Engineer: The target is a bacterial substrate of the Dot/Icm secretion system: MTYIEYFKLQAKNLFKDYKTKTPYLDEVINDYLYEYQPQYFDIEQIILSYDIDEDNFSLMKAQHIIALIVGFHKWADLLKASEFELELAKLLIDNYDKVYVEDWEMYIAGVERDNSISIDPQSKLEIFKQVFLGIES

The starting nanobody, numbered sequentially along its chain, is: QLQLVESGGGLVQAGGSMRLSCAASGSVSFVFTGWHRQAPGKQRELVAAIIATQTNYDDSVKGRFTISRDNTKNTVYLQMNSLKVEDTAVYYCARLDLEDPDRRYWGQGTQVTVSS

In silico complex, binder last:
Amino acid sequence: MTYIEYFKLQAKNLFKDYKTKTPYLDEVINDYLYEYQPQYFDIEQIILSYDIDEDNFSLMKAQHIIALIVGFHKWADLLKASEFELELAKLLIDNYDKVYVEDWEMYIAGVERDNSISIDPQSKLEIFKQVFLGIES
Amino acid sequence: QLQLVESGGGLVQAGGSMRLSCAASGSVSFVFTGWHRQAPGKQRELVAAIIATQTNYDDSVKGRFTISRDNTKNTVYLQMNSLKVEDTAVYYCARLDLEDPDRRYWGQGTQVTVSS
Repeated sequence: MTYIEYFKLQAKNLFKDYKTKTPYLDEVINDYLYEYQPQYFDIEQIILSYDIDEDNFSLMKAQHIIALIVGFHKWADLLKASEFELELAKLLIDNYDKVYVEDWEMYIAGVERDNSISIDPQSKLEIFKQVFLGIES
Repeated sequence: QLQLVESGGGLVQAGGSMRLSCAASGSVSFVFTGWHRQAPGKQRELVAAIIATQTNYDDSVKGRFTISRDNTKNTVYLQMNSLKVEDTAVYYCARLDLEDPDRRYWGQGTQVTVSS
């Protein structure tokens, strides 16, 4: 399956997890909250981390969230990304519960700033593997 | 304790060539190695860098200098061709710690003097 097909599948799976939403009455606040029975993602953590409106979530919103998790500003940017960028994105989504994209972004931006350079996507992928996953290439 | 050792400097006539070496004396993996130079009365400036698979050069040395790596010797080289008097400086290698990008390792430097 292509990288783009993989990310479309992840968006569908995130949306599937969202659709397990079930209201329940919280007796302390005397109001309804939601609970989920997810199969693919920690949907409650994602809802909190990205300030998701639980009453207005769609497949298109799920695509947007997938793009954010893997370091793009929006889904359209992910669709235009190079193969090296998409491979890095796949590693980020496959490890989303252990490696935060913000930690990676802070790390690589620091390297670029401190050395006044722009690092190409292939080199970023190799650095990510070595630093965040411990994989020697 | 990690140490970086530069070697290969010396005196050379303008138009000549020289190769600098930067060897690491430890087991620390590096993502970045850069060659810097400092001429008398000037600030240290980045000349060439190797970052994973990418190389970068300052405009003043493009086409004349080549950075390369020998992973089996944990050594980075700077091949300097068509040397000019203005290339005269102390040359330093620097490496970034793979796990802590705020930790830099510097060599003691090697003098390169280009005579006319």

Analyst: All structures and binding effects here are predictions, as none of these binders has been made or assayed.

Engineer: What do Phe32→Ile in the binder's CDR1 and Leu96→Phe in its CDR3 do?

Analyst: Predicted binding is stronger, and this mutant becomes the incumbent. Leu96 only grazes target Val111 and Asn115, whereas the larger Phe96 rests against both. Ile32 keeps target Asn115 but lets go of Ile117. Better filling at 96 may outweigh that loss, though the edits' effects cannot be separated.

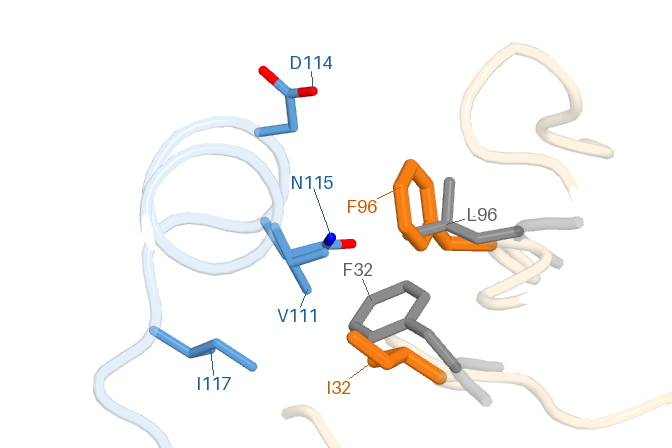
Phe32→Ile and Leu96→Phe near target Val111, Asn115 and Ile117, with old side chains gray, new ones orange and target residues blue. Each close-up shows one of several predicted models, with close polar atoms joined by dashes; the description keeps to bonds found in a majority of the models.

Engineer: On that background, how about Phe30→Arg, Phe96→Met, Leu98→Phe and Arg104→Gln?

Analyst: Computed binding goes down. Arg30 forms a salt bridge with target Glu136 but gives up the ring's packing on Glu126 and Ile127. Met96 loses target Asn115, and Gln104 lacks arginine's hydrogen bonds to that residue and the Asp114 backbone. The new charge pair apparently cannot repay these losses.

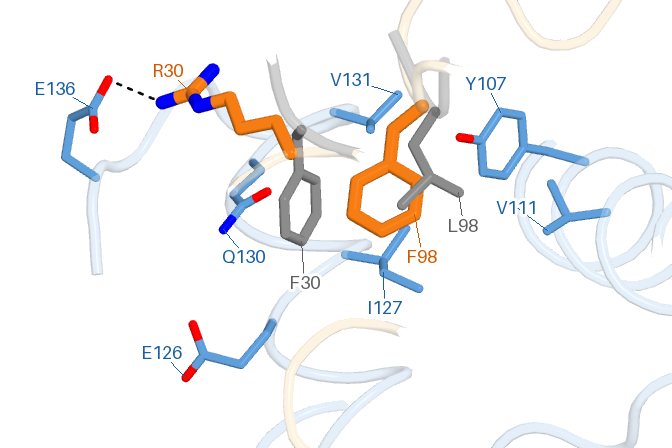
Leu98→Phe and Phe30→Arg with target Tyr107, Ile127, Gln130 and Glu136.

Engineer: What about Phe30→Thr, Ile51→Tyr, Phe96→Gln and Leu98→Val?

Analyst: The modelled interface deteriorates sharply. Gln96 gains hydrogen bonds to target Asp114 and Asn115, but Val98 loses the backbone bond to target Tyr107. Tyr51 lies against target Ile117, Ile119 and Ser123, while binder Gln54 loses its bonds to the target backbone at Ser118 and Asp120. The bulky tyrosine may be crowding it out.

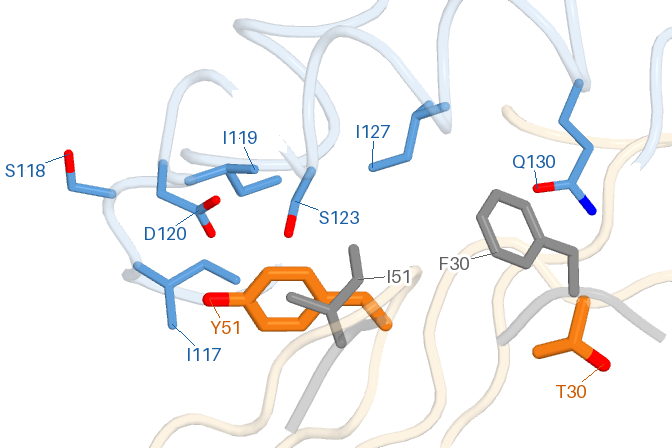
Ile51→Tyr and Phe30→Thr with target Ile117, Ile119, Ser123 and Gln130.

Engineer: And Ile32→Leu, Asn56→His, Asp97→Leu and Glu99→Tyr?

Analyst: Predicted binding is weaker. Leu32 and His56 keep their predecessors' partners, Leu97 finds none, and Tyr99 reaches target Val131. Elsewhere, binder Phe96 and Leu98 come off target Val111, and binder Phe30 leaves target Ile127. That lost hydrophobic packing is a plausible cause.

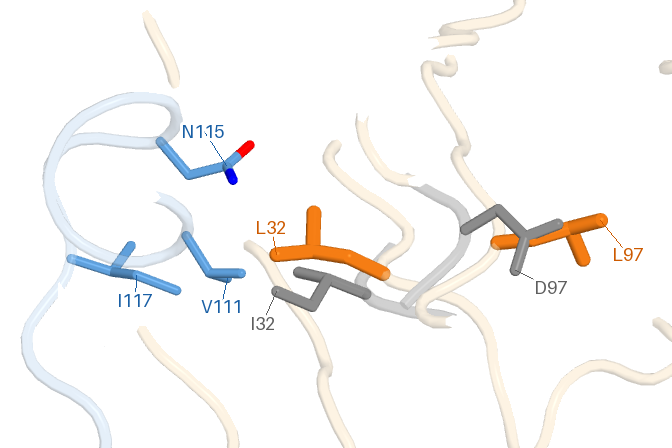
Ile32→Leu and Asp97→Leu with target Val111, Asn115 and Ile117.

Engineer: What happens with Ile32→Ser and Glu99→Val?

Analyst: Computed binding drops steeply. In the incumbent, Ile32 sits against target Asn115 and Glu99 hydrogen-bonds to target Gln130. Serine offers less packing surface and valine's side chain cannot make that bond, but the mutant has no reliable placement, so its contacts are unknown.

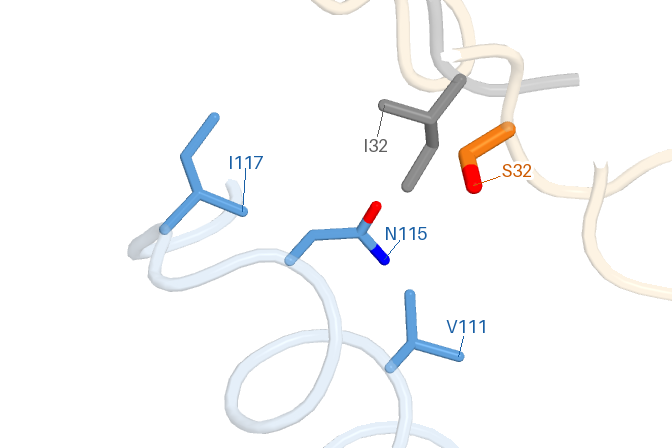
Ile32→Ser with target Val111, Asn115 and Ile117.

Engineer: How do Thr53→Ile, Asn56→Asp, Phe96→Leu and Leu98→Lys fare?

Analyst: Predicted binding is far weaker, and the binder shifts. Lys98 touches target Val131 but loses leucine's backbone bond to Tyr107 and its packing on Val111 and Ile127. Asp56 hardly reaches target Ile117, and Leu96 drops target Asn115. Placing charges beside hydrophobic surface probably contributes, since charged groups are costly to strip of water.

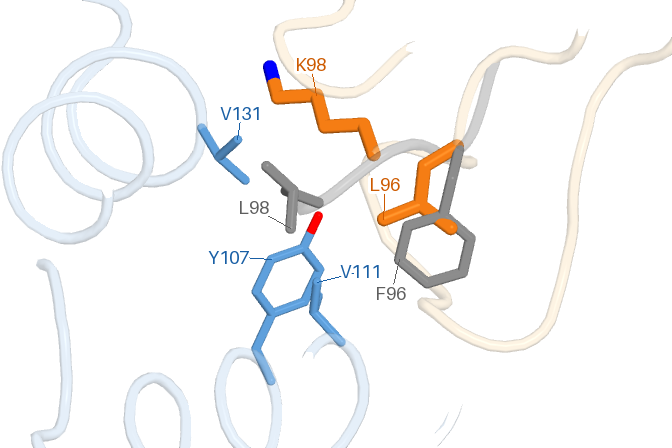
Leu98→Lys and Phe96→Leu with target Tyr107, Val111 and Val131, the old binder overlaid on the new pose.

Engineer: Suppose the edits are Phe30→Tyr and Thr53→Val?

Analyst: The modelled interface deteriorates. Val53 sits closer to target Gln122 and Ser123, but Tyr30 keeps only target Gln130, losing Glu126 and Ile127. Binder Glu99 also loses its bond to target Gln130. The added hydroxyl may stop the ring from seating as phenylalanine does.

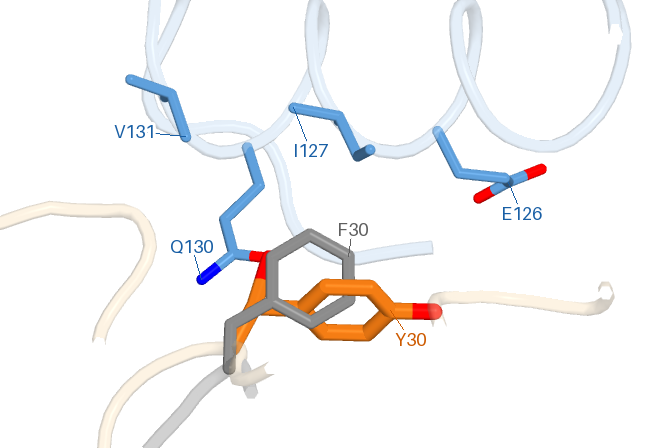
Phe30→Tyr with target Glu126, Ile127, Gln130 and Val131.

Engineer: What of Phe30→Leu with Phe96→Leu?

Analyst: Computed binding falls. Leu30 has no lasting contact, and Leu96 merely brushes target Tyr107 and Val111. The binder moves, bringing its Val31 onto target Glu126 and Ile127, while its Ile32, Ile51 and Asn56 lose packing. The leucines seem too small to stand in for the rings in this pose.

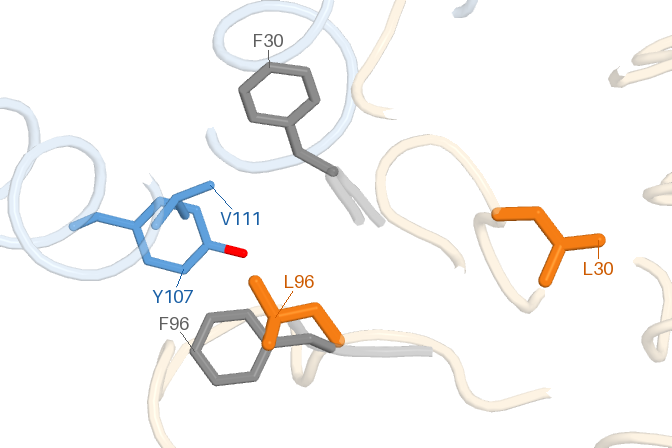
Phe96→Leu and Phe30→Leu with target Tyr107 and Val111, the old binder overlaid on the new pose.

Engineer: How about Gln54→His, Asn56→Phe, Phe96→Asn and Leu98→Ile?

Analyst: Predicted binding weakens greatly, and no trustworthy pose emerges to explain why. The incumbent uses Gln54 to bond to the target backbone at Ser118 and Asp120, and Phe96 and Leu98 to cover target Val111. Disturbing both regions at once may leave too little to anchor the binder.

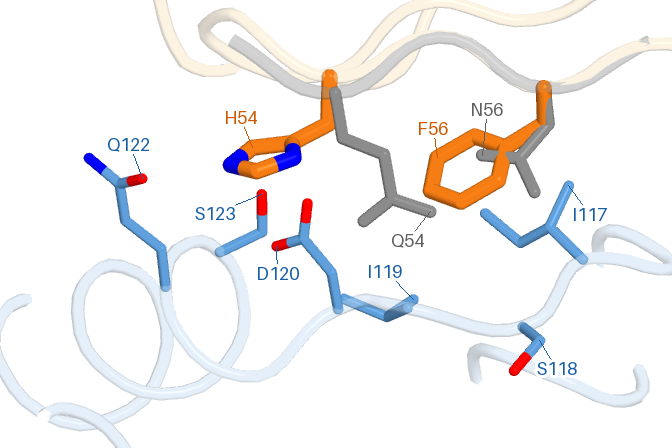
Gln54→His and Asn56→Phe with target Ile117 through Asp120, the mutant overlaid on the earlier design's pose.

Engineer: And Ile32→Phe, Ala52→Lys, Asn56→Met and Phe96→Gln?

Analyst: The modelled interface improves, making this the incumbent. Phe32 regains target Ile117, which Met56 also contacts. Lys52 extends beyond target Ser123 to lie along Glu126 and Ile127 and hydrogen-bond to Gln130. Gln96 trades ring packing for hydrogen bonds to target Asp114 and Asn115, natural partners for an amide. It makes the same bonds in the much poorer Tyr51 mutant, so they alone do not ensure a gain.

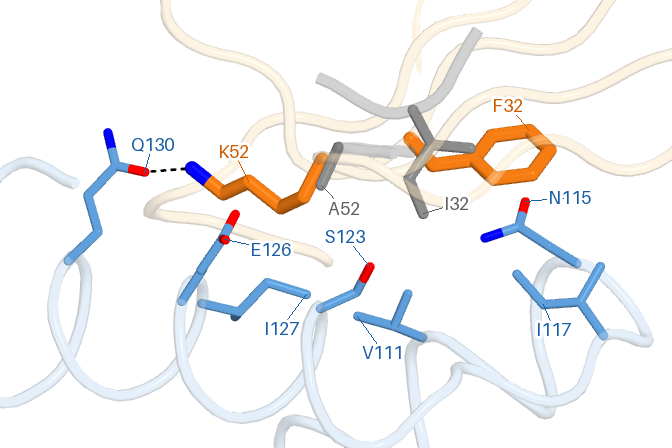
Ala52→Lys and Ile32→Phe with target Asn115, Ile117, Glu126 and Gln130.

Engineer: From there, what do Thr53→Ile, Met56→Asp, Leu98→Lys and Arg104→Lys do?

Analyst: Computed binding goes down a long way. Asp56 all but loses target Ile117, and Lys98 keeps the backbone bond to target Tyr107 but leaves Val131. Lys104 still bonds to target Asn115. However, target Asp114 loses its bond with binder Gln96 and now lies near binder Asp102. Lost packing and like-charge repulsion could both matter.

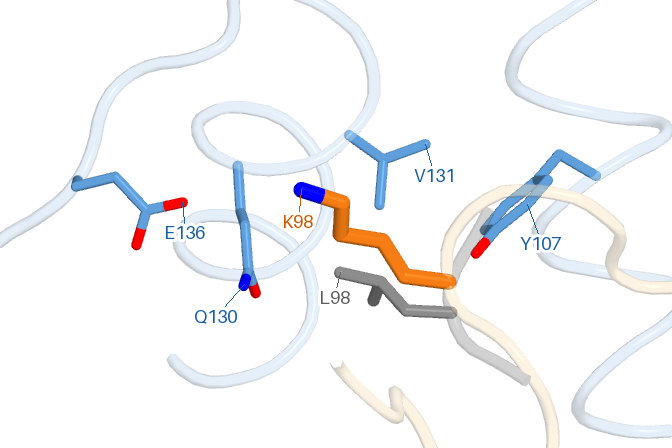
Leu98→Lys with target Tyr107, Gln130, Val131 and Glu136.

Engineer: What comes of Val31→Trp and Arg104→Ser?

Analyst: The modelled interface deteriorates badly. Val31 nestles against target Val111 and Ile127, and Arg104 bonds to target Asn115, but neither replacement holds a contact. Binder Leu98 also slips off target Gln130 and Val131. Tryptophan is probably too large for its space, and serine too short to reach.

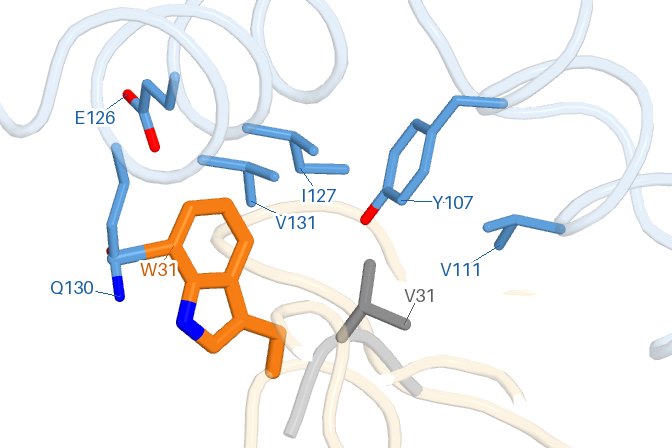
Val31→Trp with target Tyr107, Val111 and Ile127.

Engineer: How do Phe32→Tyr, Thr53→Ser, Gln54→Thr and Pro101→Asn compare?

Analyst: Predicted binding is much weaker, with the binder repositioned. Thr54 abandons the target's Ser118 to Asp120 loop for Ser123, Ile127 and Gln130 on the helix, and Asn101 loses proline's contact with target Tyr107. Tyr32 and Ser53 make new hydrogen bonds, but these seemingly cannot replace the longer glutamine's hold on the loop.

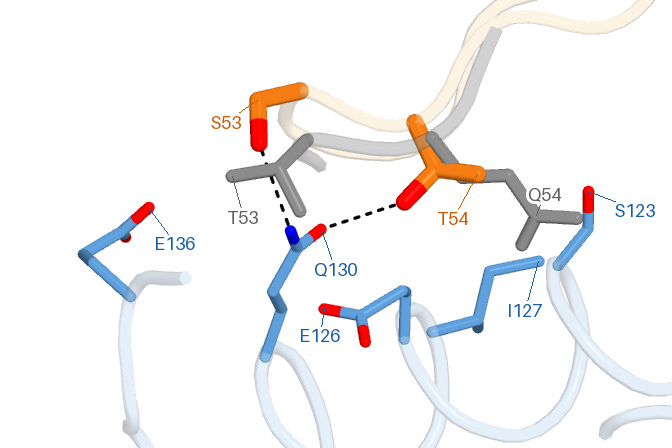
Gln54→Thr and Thr53→Ser with target Ser123, Ile127 and Gln130, the old binder overlaid on the new pose.

Engineer: What about Ser29→Tyr and Val31→Tyr?

Analyst: Computed binding plunges, and the mutant cannot be placed with confidence. In the incumbent, Ser29 only skims target Gln130, while Val31 fits against target Val111 and Ile127. As with tryptophan, a large ring at 31 may not fit, though neither mutant isolates that edit.

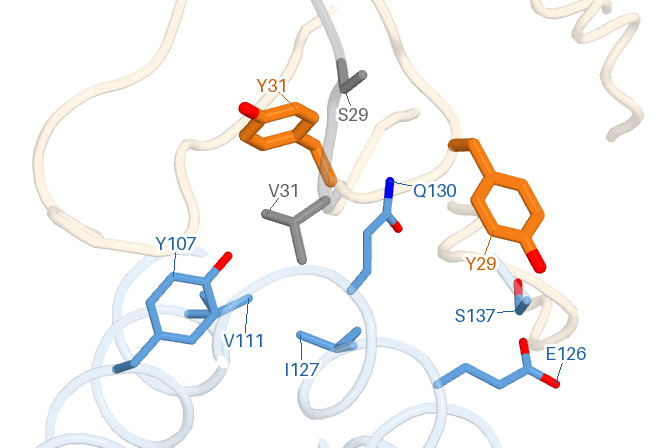
Val31→Tyr and Ser29→Tyr with target Val111, Ile127 and Gln130, the mutant overlaid on the earlier design's pose.

Engineer: And Phe32→Leu, Lys52→Ala, Met56→His and Asp100→Asn?

Analyst: Predicted binding is far weaker, again without a dependable pose. Phe32 and Met56 both cover target Ile117 in the incumbent, Lys52 lies along the target helix, and Asp100 has no stable partner. Altering the Ile117 contacts while trimming the lysine may remove too much, but that is conjecture.

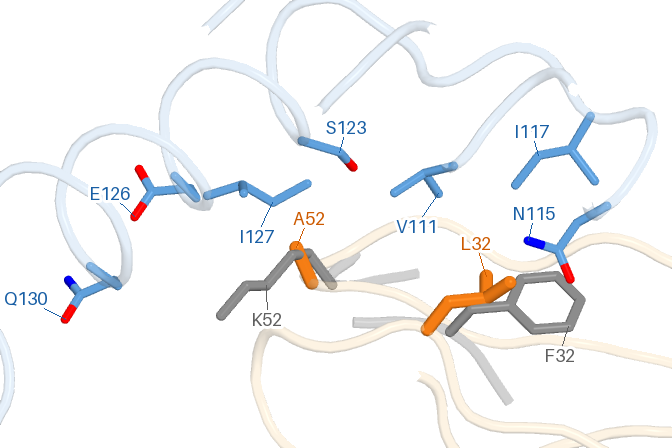
Lys52→Ala and Phe32→Leu with target Asn115, Ile117, Glu126 and Gln130.

Engineer: What happens with Phe32→Tyr, Lys52→Ala, Thr53→Ser and Glu99→Phe?

Analyst: Computed binding goes up, and this mutant takes over as incumbent. Where Glu99 has no regular partner, Phe99 lies on target Gln130 and Val131. Ser53 turns threonine's glancing contacts into hydrogen bonds with target Ser123 and Glu126, and Tyr32 retains target Asn115 and Ile117. Ala52 gives up target Ile127 and Gln130, but binder Phe30 now covers both. Aromatic packing on the helix plausibly compensates for the lysine, and for binder Val31 losing its contacts.

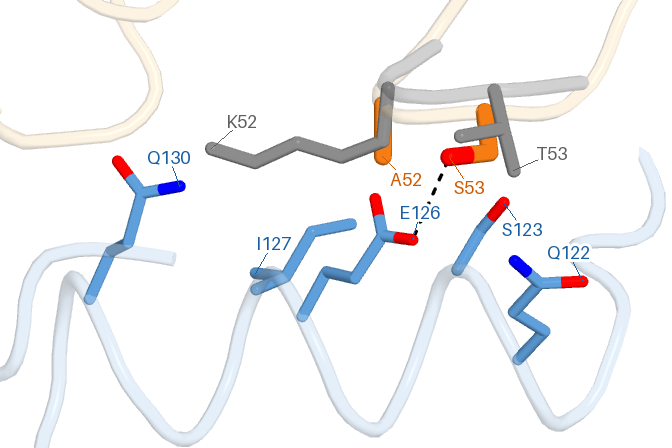
Lys52→Ala and Thr53→Ser with target Ser123, Glu126, Ile127 and Gln130.

Engineer: On that design, what do Phe30→Tyr and Arg104→Gln do?

Analyst: The modelled interface deteriorates severely. Tyr30 contacts target Glu126 and Gln130 but loses the hydrophobic Ile127 and Val131, and binder Phe99 comes off target Gln130. Gln104 preserves the bond to target Asn115, though without arginine's charge. Tyrosine at 30 again appears to seat poorly, but either edit could contribute.

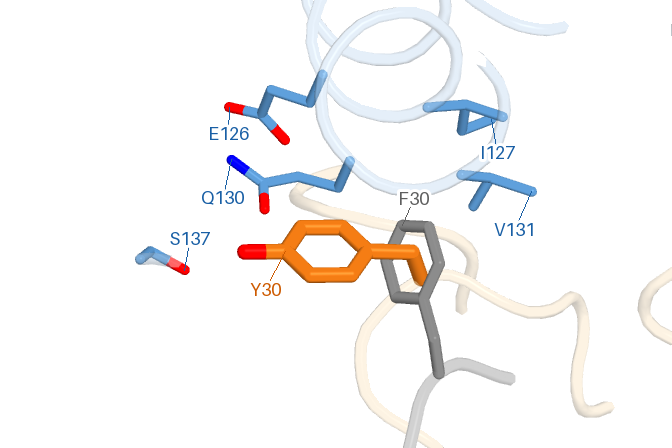
Phe30→Tyr with target Glu126, Ile127, Gln130 and Val131.

Engineer: Which design is best overall?

Analyst: The incumbent, which differs from the start by Phe32→Tyr, Thr53→Ser, Asn56→Met, Leu96→Gln and Glu99→Phe. Its predicted binding is far stronger than the start's, and its interface is modelled with confidence.

Its sequence is: QLQLVESGGGLVQAGGSMRLSCAASGSVSFVYTGWHRQAPGKQRELVAAIIASQTMYDDSVKGRFTISRDNTKNTVYLQMNSLKVEDTAVYYCARQDLFDPDRRYWGQGTQVTVSS

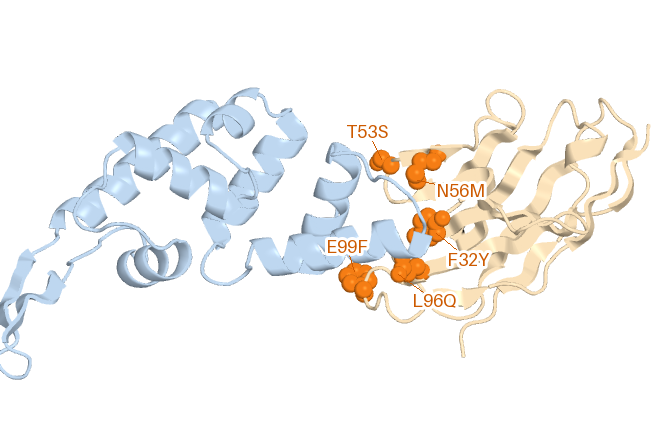
The whole final complex, with the target pale blue, the binder pale orange and side chains that differ from the start as orange spheres.

Engineer: What does this target want from a binder?

Analyst: Every mutant combines edits, so preferences at single positions are inferences. The predictions favor hydrophobic cover on the target's helices: binder Phe30 and Phe99 over the patch formed by target Ile127, Gln130 and Val131, and binder Leu98 and Pro101 by target Tyr107 and Val111. Around the target's loop residue Ile117, they favor an aromatic ring at binder position 32, together with Ile51 and Met56.

They also favor polar side chains with the reach to hydrogen-bond. Binder Gln54 holds the target backbone at Ser118 and Asp120, binder Gln96 meets target Asp114 and Asn115, and binder Arg104 shares that asparagine. The binder's small Ala52 and Ser53 suit target Ser123 and Glu126, although lysine at 52 works in another combination.

The binder changes to avoid, on these predictions, are large rings at 31, aspartate at 56 and lysine at 98, all beside hydrophobic target surface. Every mutant that replaces binder Phe30, Gln54, Leu98 or Arg104 has weaker computed binding, even when the swap looks as mild as phenylalanine to tyrosine.